# Designing a minibinder for a bacterial nucleotidyltransferase

Target, a bacterial nucleotidyltransferase: MNLNEIKRVLREHKSRLERKYHVGTLGIFGSYVRDEQVEDSDLDILVDFTAPIGLFEFIDLEEELSGLLCTRVDLVSRSALKPYIGKRILSEVQLV

Starting binder: MSLLEKLLKLFEKKYKKWEKINDPNSKLMVYFKIAYKLLKEFLKNDITDIDELKKIVKKKGSKSKEYYEALEFIEFMIKKLKKQ

Every structure and binding outcome here is a computed prediction, not a laboratory measurement.

## The first loop and the helices around it

Problem 1. What would you expect if N22Y and E72A were applied to the starting binder?

Solution. Expect stronger predicted binding. In the loop after binder helix 1, N22 touches only target A80. Y22 also reaches target V76, S77 and L81 and hydrogen-bonds to the S77 backbone. In helix 4, A72 keeps the contact with target F56 while removing a charge beside that ring. Either mutation could help. This design becomes the template, the best so far, on which the next round builds.

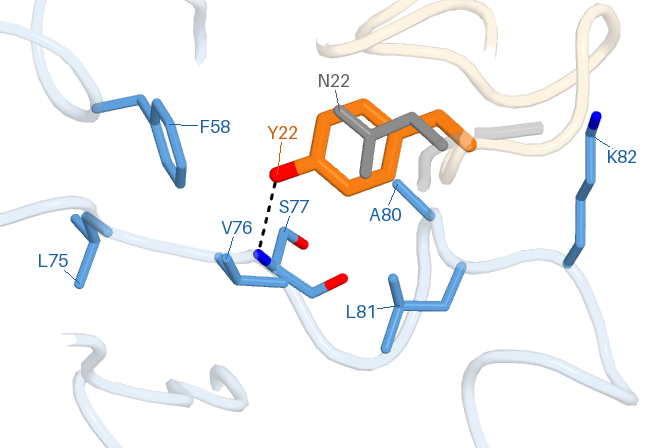
N22Y beside target V76, S77, A80 and L81, with the old side chain gray, the new one orange and target residues blue. In every panel, a dashed line is a polar contact in that particular model; the discussion ignores those that don't recur across predictions.

Problem 2. In your view, do F73Y and K80R make the binder stick better?

Solution. No, predicted binding worsens, and the template stays. Both sit in helix 4. Y73 keeps target L55 and I59 but loses F56, perhaps because a hydroxyl suits this nonpolar patch poorly. R80 keeps the salt bridge to target E63 but loses the one to D60. Binder positions 77 and 80 both lose contact with target I59.

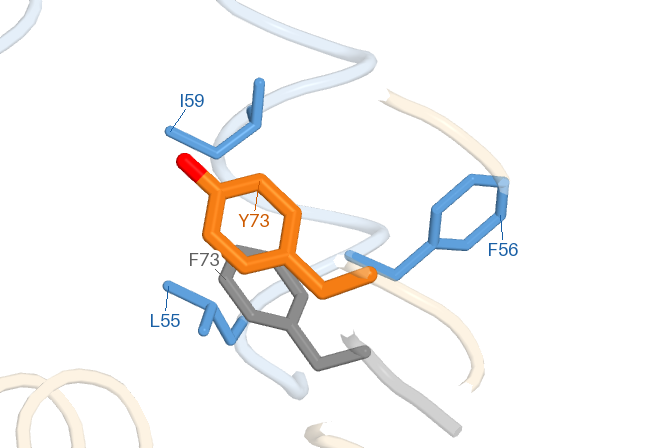
F73Y with target L55, F56 and I59.

Problem 3. What do K14Y and L28W do to affinity?

Solution. They lower predicted affinity sharply, and neither is kept. In helix 1, Y14 still touches target I59, but a hydrogen bond replaces the salt bridge to E62. In helix 2, W28 keeps target L55 and F58 and trades A80 for G54 and S77. Binder Y22, F32 and K80 lose packing, suggesting that the larger rings disturb the fit.

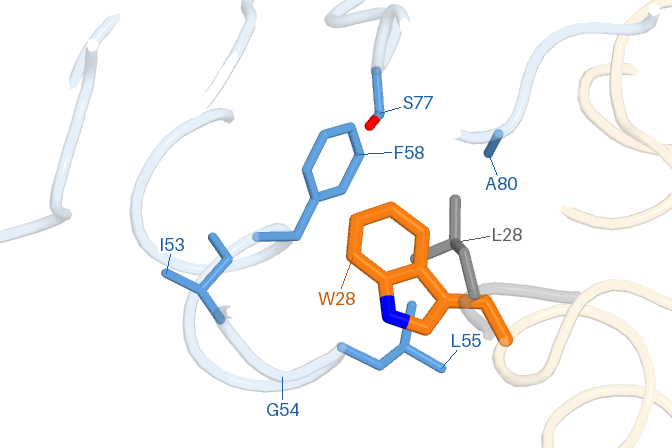
L28W among target G54, L55, F58 and S77.

Problem 4. So if I introduce K14R and K80R, does binding go down?

Solution. No, predicted binding holds steady, and the template is unchanged. Both arginines lose the lysines' contact with target I59 but preserve their salt bridges: R14 to target E62, and R80 to target D60 and E63. Positive charge may matter more here than exact shape.

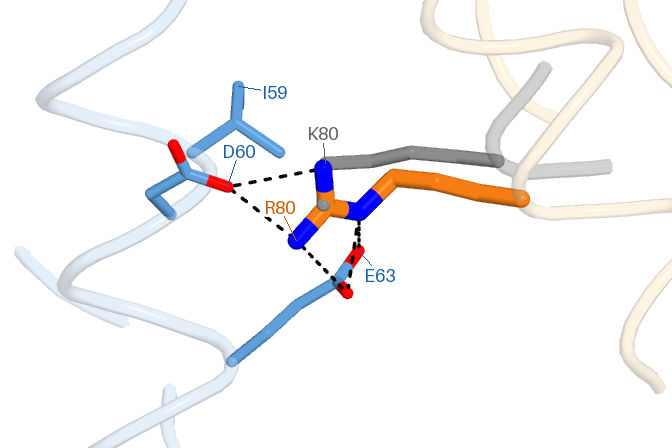
K80R facing target I59, D60 and E63.

## Around target V76 to K82

Problem 5. Assess whether the I21L and D23H variant is likely to gain or lose affinity.

Solution. It is predicted to gain affinity, and becomes the template. At the end of helix 1, L21 keeps target V76 and the backbone hydrogen bond to K82, but gives up L81 and I85. In the loop, H23 makes the same backbone bond to target A80 as D23. Binder Y22 and L28 also lose some packing, so the contacts do not explain the gain.

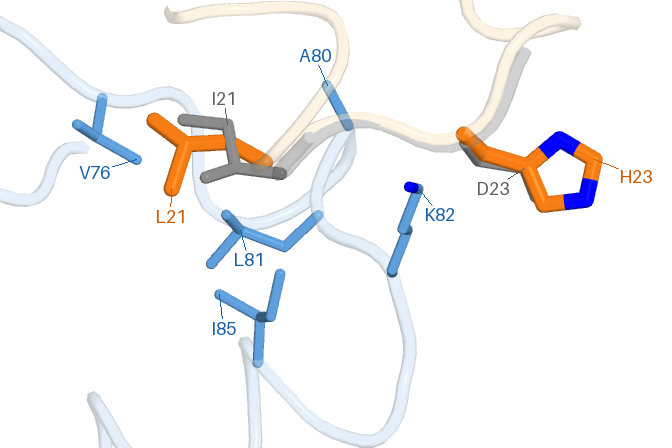
I21L and D23H near target V76, A80, L81, K82 and I85.

Problem 6. Would the L21E and L28F variant bind better or worse than the template?

Solution. Far worse, by prediction, so it is set aside. E21 retains the backbone bond to target K82 but touches I85 instead of V76, and binder Y22 loses V76 too. A carboxylate is probably a poor partner for that nonpolar residue. F28 adds target S77 to L55 and F58, and its share of the loss is unclear.

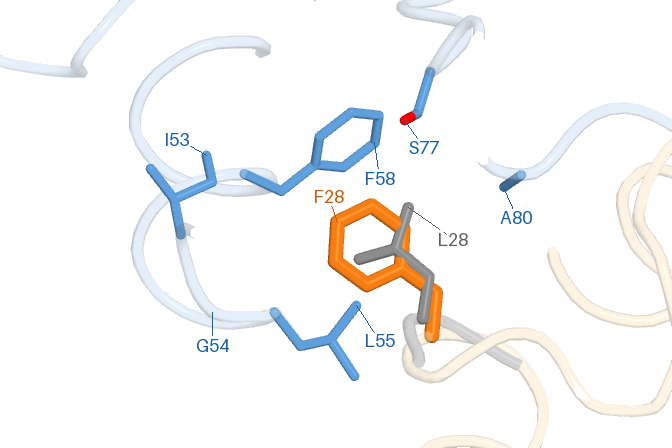
L28F beside target L55, F58 and S77.

Problem 7. What would you expect from L21M with Y22T?

Solution. Expect much weaker predicted binding, leaving the template in place. M21 shifts from target V76 to F29 and I89. The short T22 touches only target A80, giving up V76, L81 and the hydrogen bond to S77. Binder K14 also loses target I59. Uncovering V76 from both positions is a plausible cause.

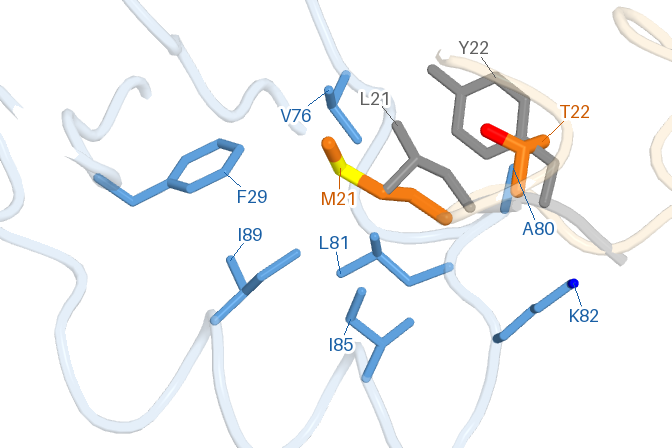
L21M and Y22T with target F29, V76, A80, L81 and I89.

Problem 8. I would appreciate your view: do Y22H and F76M improve binding?

Solution. No, modelled binding is much worse, and both are dropped. H22 preserves the hydrogen bond to target S77 but no longer reaches L81. In helix 4, M76 keeps target F56 and loses I59 and D60. Other contacts shift in both directions. The two larger aromatic rings may cover these surfaces better than their replacements.

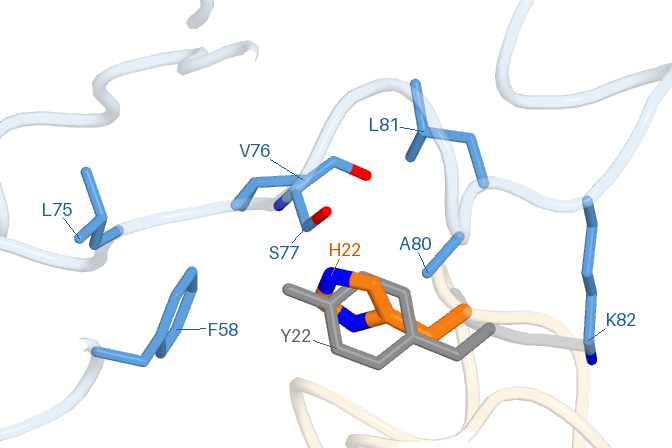
Y22H alongside target V76, S77, A80 and L81.

Problem 9. What do K14E and Y22V do to affinity?

Solution. They lower predicted affinity greatly, and the template stands. The complex cannot be placed reliably, so the new contacts are unknown. By inference from the old ones, E14 would put a negative charge beside target E62, while V22 has no hydroxyl to bond with the target's S77 backbone.

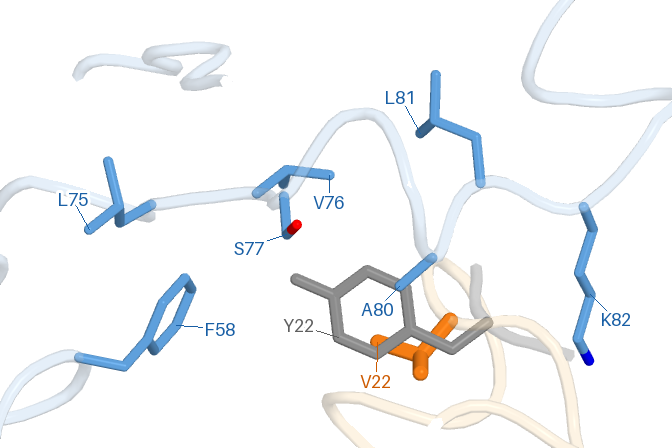
Y22V with target V76, S77, A80 and L81.

## Helix 2 and the margins of the interface

Problem 10. So if I introduce L28F and E69D, does binding go down?

Solution. Yes, predicted binding drops, and neither is carried forward. F28 again adds target S77 to L55 and F58, while binder K14 loses target I59. Position 69, in helix 4, only grazes target F56 with either side chain. Suspicion therefore falls on the fit of F28, although aspartate could also weaken helix 4.

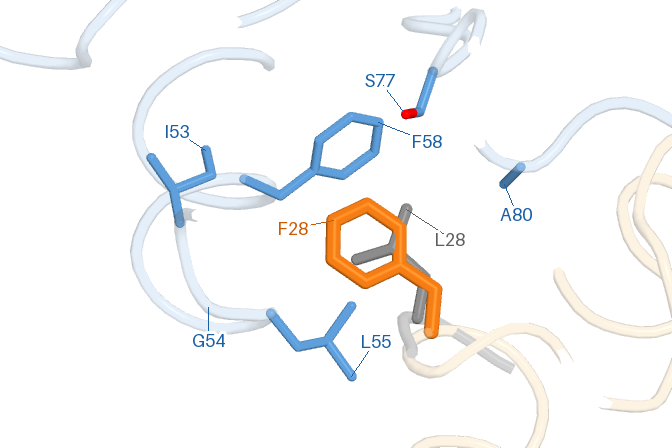
L28F near target G54, L55, F58 and S77.

Problem 11. Assess whether I34R with D46G is likely to gain or lose affinity.

Solution. A gain is predicted, and this becomes the template. Neither position 34 in helix 2 nor position 46 in a loop has a lasting target contact, before or after. Elsewhere, binder H23 now rests against target K82 and P83, and binder Y31 meets target L55. A small adjustment of the fold might be responsible, but no direct contact explains the result.

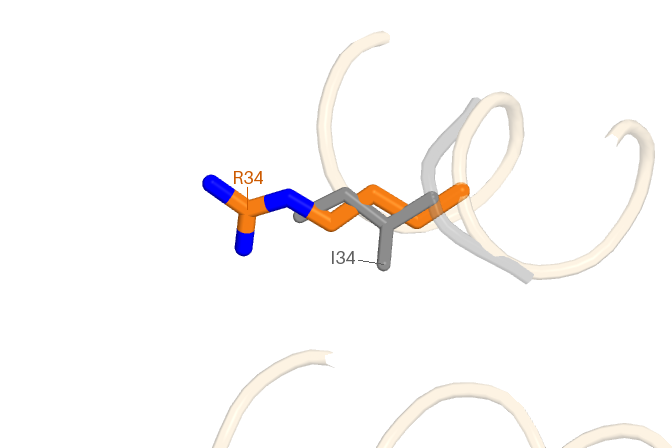
I34R, with no target residue close enough to draw.

Problem 12. Would the K20R and K37R variant bind better or worse than the template?

Solution. Neither: predicted binding is about the same, so the lysines stay. In helix 1, K20 only brushes target K82 and I85, whereas position 20 now forms a backbone hydrogen bond with K82, to no evident benefit. Position 37, in helix 2, makes no steady contact either way.

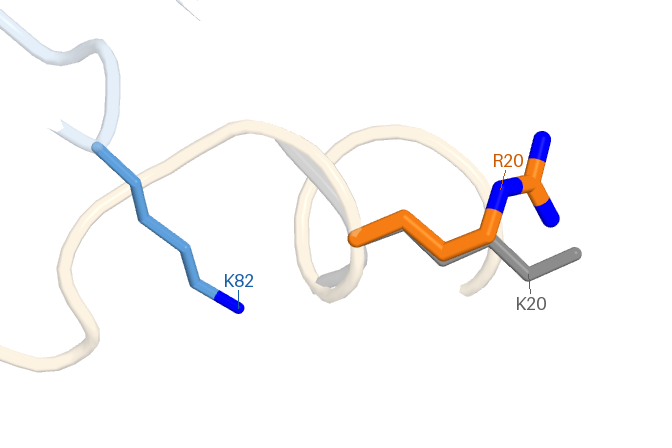
K20R next to target K82.

## The patch at target L55 and its neighbors

Problem 13. What would you expect if L21A and F73Y were applied?

Solution. Expect far weaker computed binding, with neither mutation kept. A21 retains the backbone bond to target K82 but loses V76, probably because it is too short. Y73 keeps target L55, F56 and I59 this time, yet binder F32 loses L55. Binder K17 swaps its salt bridge from target D44 to D42 and stops packing against D74. The two mutations' effects cannot be separated.

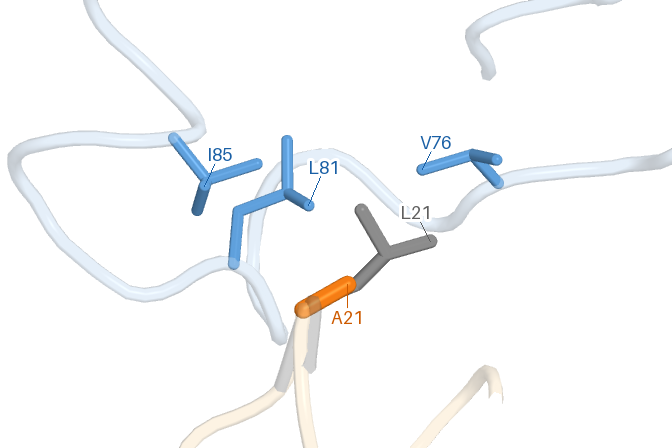
L21A opposite target V76, L81 and I85.

Problem 14. Do you think L28M and F73I make the binder stick better?

Solution. No, they make predicted binding much worse, and the template remains. M28 keeps target F58 but loses L55, while I73 keeps target L55 and F56 but loses I59. Binder Y31, A72 and K80 also lose packing on this patch. Both replacements are hydrophobic, which suggests that shape matters here as well.

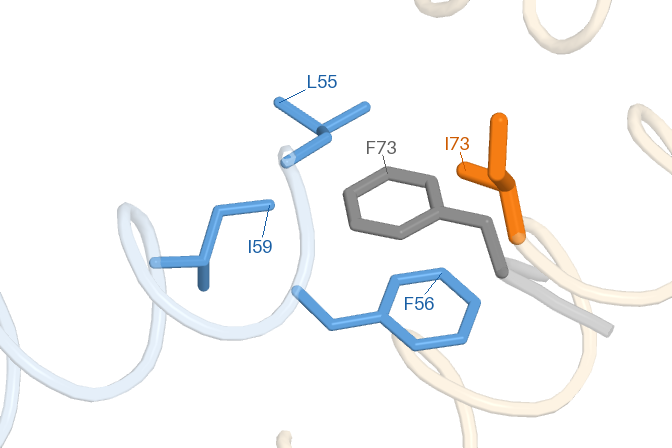
F73I against target L55, F56 and I59.

Problem 15. What do S26K and K83D do to affinity?

Solution. Nothing meaningful: predicted affinity holds, and neither is adopted. In the loop, K26 touches target A80 just as S26 does. Position 83, at the end of helix 4, has no stable target contact with either charge. Binder Y31 loses target L55 at little apparent cost.

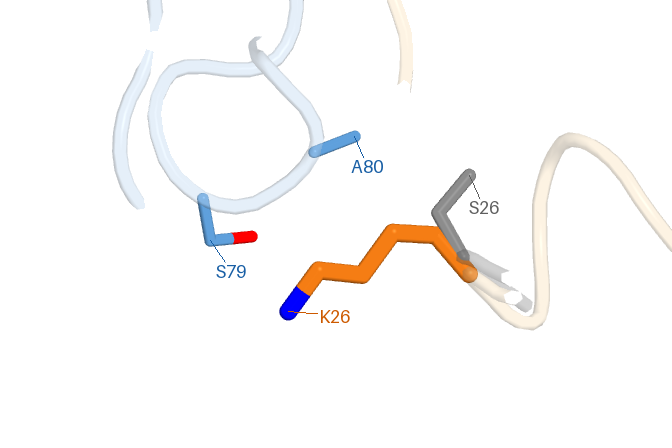
S26K beside target S79 and A80.

Problem 16. So if I introduce W18F and Y22R, does binding go down?

Solution. Yes, predicted binding falls steeply, and both are discarded. In helix 1, W18 lies against target L55 and F58, whereas F18 merely skims D74. R22 keeps target V76, forms a salt bridge with D74 and bonds to the L75 backbone, but abandons S77, A80 and L81. Binder K14 loses its bridge to target E62. The new polar contacts seem unable to replace the lost aromatic packing.

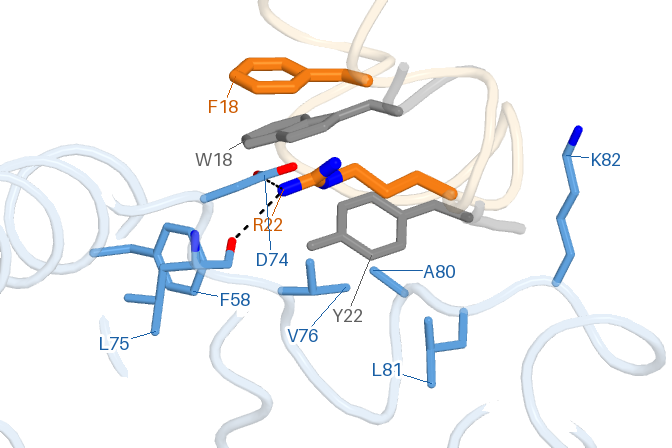
Y22R and W18F with target F58, D74, L75, V76 and A80.

## What this target wants from a binder

The best design comes from round 11 and carries I21L, Y22 in place of N22, D23H, I34R, D46G and E72A. It is predicted to bind far better than the start, with a confidently modelled interface.

Final binder: MSLLEKLLKLFEKKYKKWEKLYHPNSKLMVYFKRAYKLLKEFLKNGITDIDELKKIVKKKGSKSKEYYEALAFIEFMIKKLKKQ

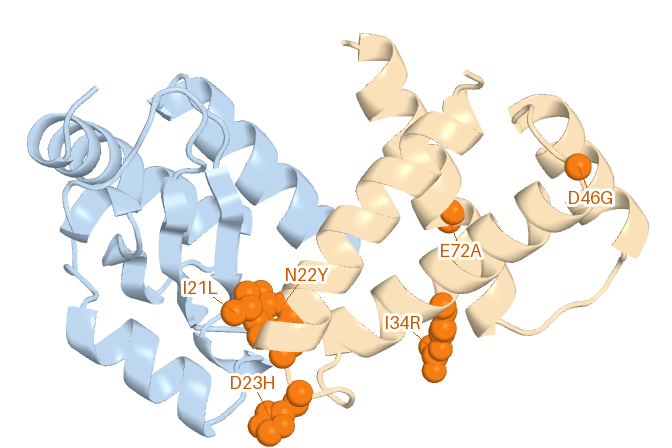
The whole final complex, with the target pale blue, the binder pale orange and the changed side chains as orange spheres.

The predictions favor a closely fitted hydrophobic face over target L55, F56, F58 and I59, built from aromatic binder residues W18, F32, F73 and F76 together with L28, A72 and M77. Along target V76 to P83, they favor leucine at binder position 21 and tyrosine at 22, whose ring packs while its hydroxyl can bond to the S77 backbone. Backbone hydrogen bonds from binder positions 21 and 23 hold target K82 and A80.

Around these patches, the predictions favor positive side chains: binder K14 for target E62, K17 for target D44 and D74, and K80 for target D60 and E63. Arginine serves about equally well at 14 and 80.

They disfavor removing the positive charge at binder position 14, shrinking W18 or F76, losing the reach from position 21 to target V76, and replacing Y22, L28 or F73 with the alternatives tried. Because the mutations come in pairs, each single-position preference remains an inference.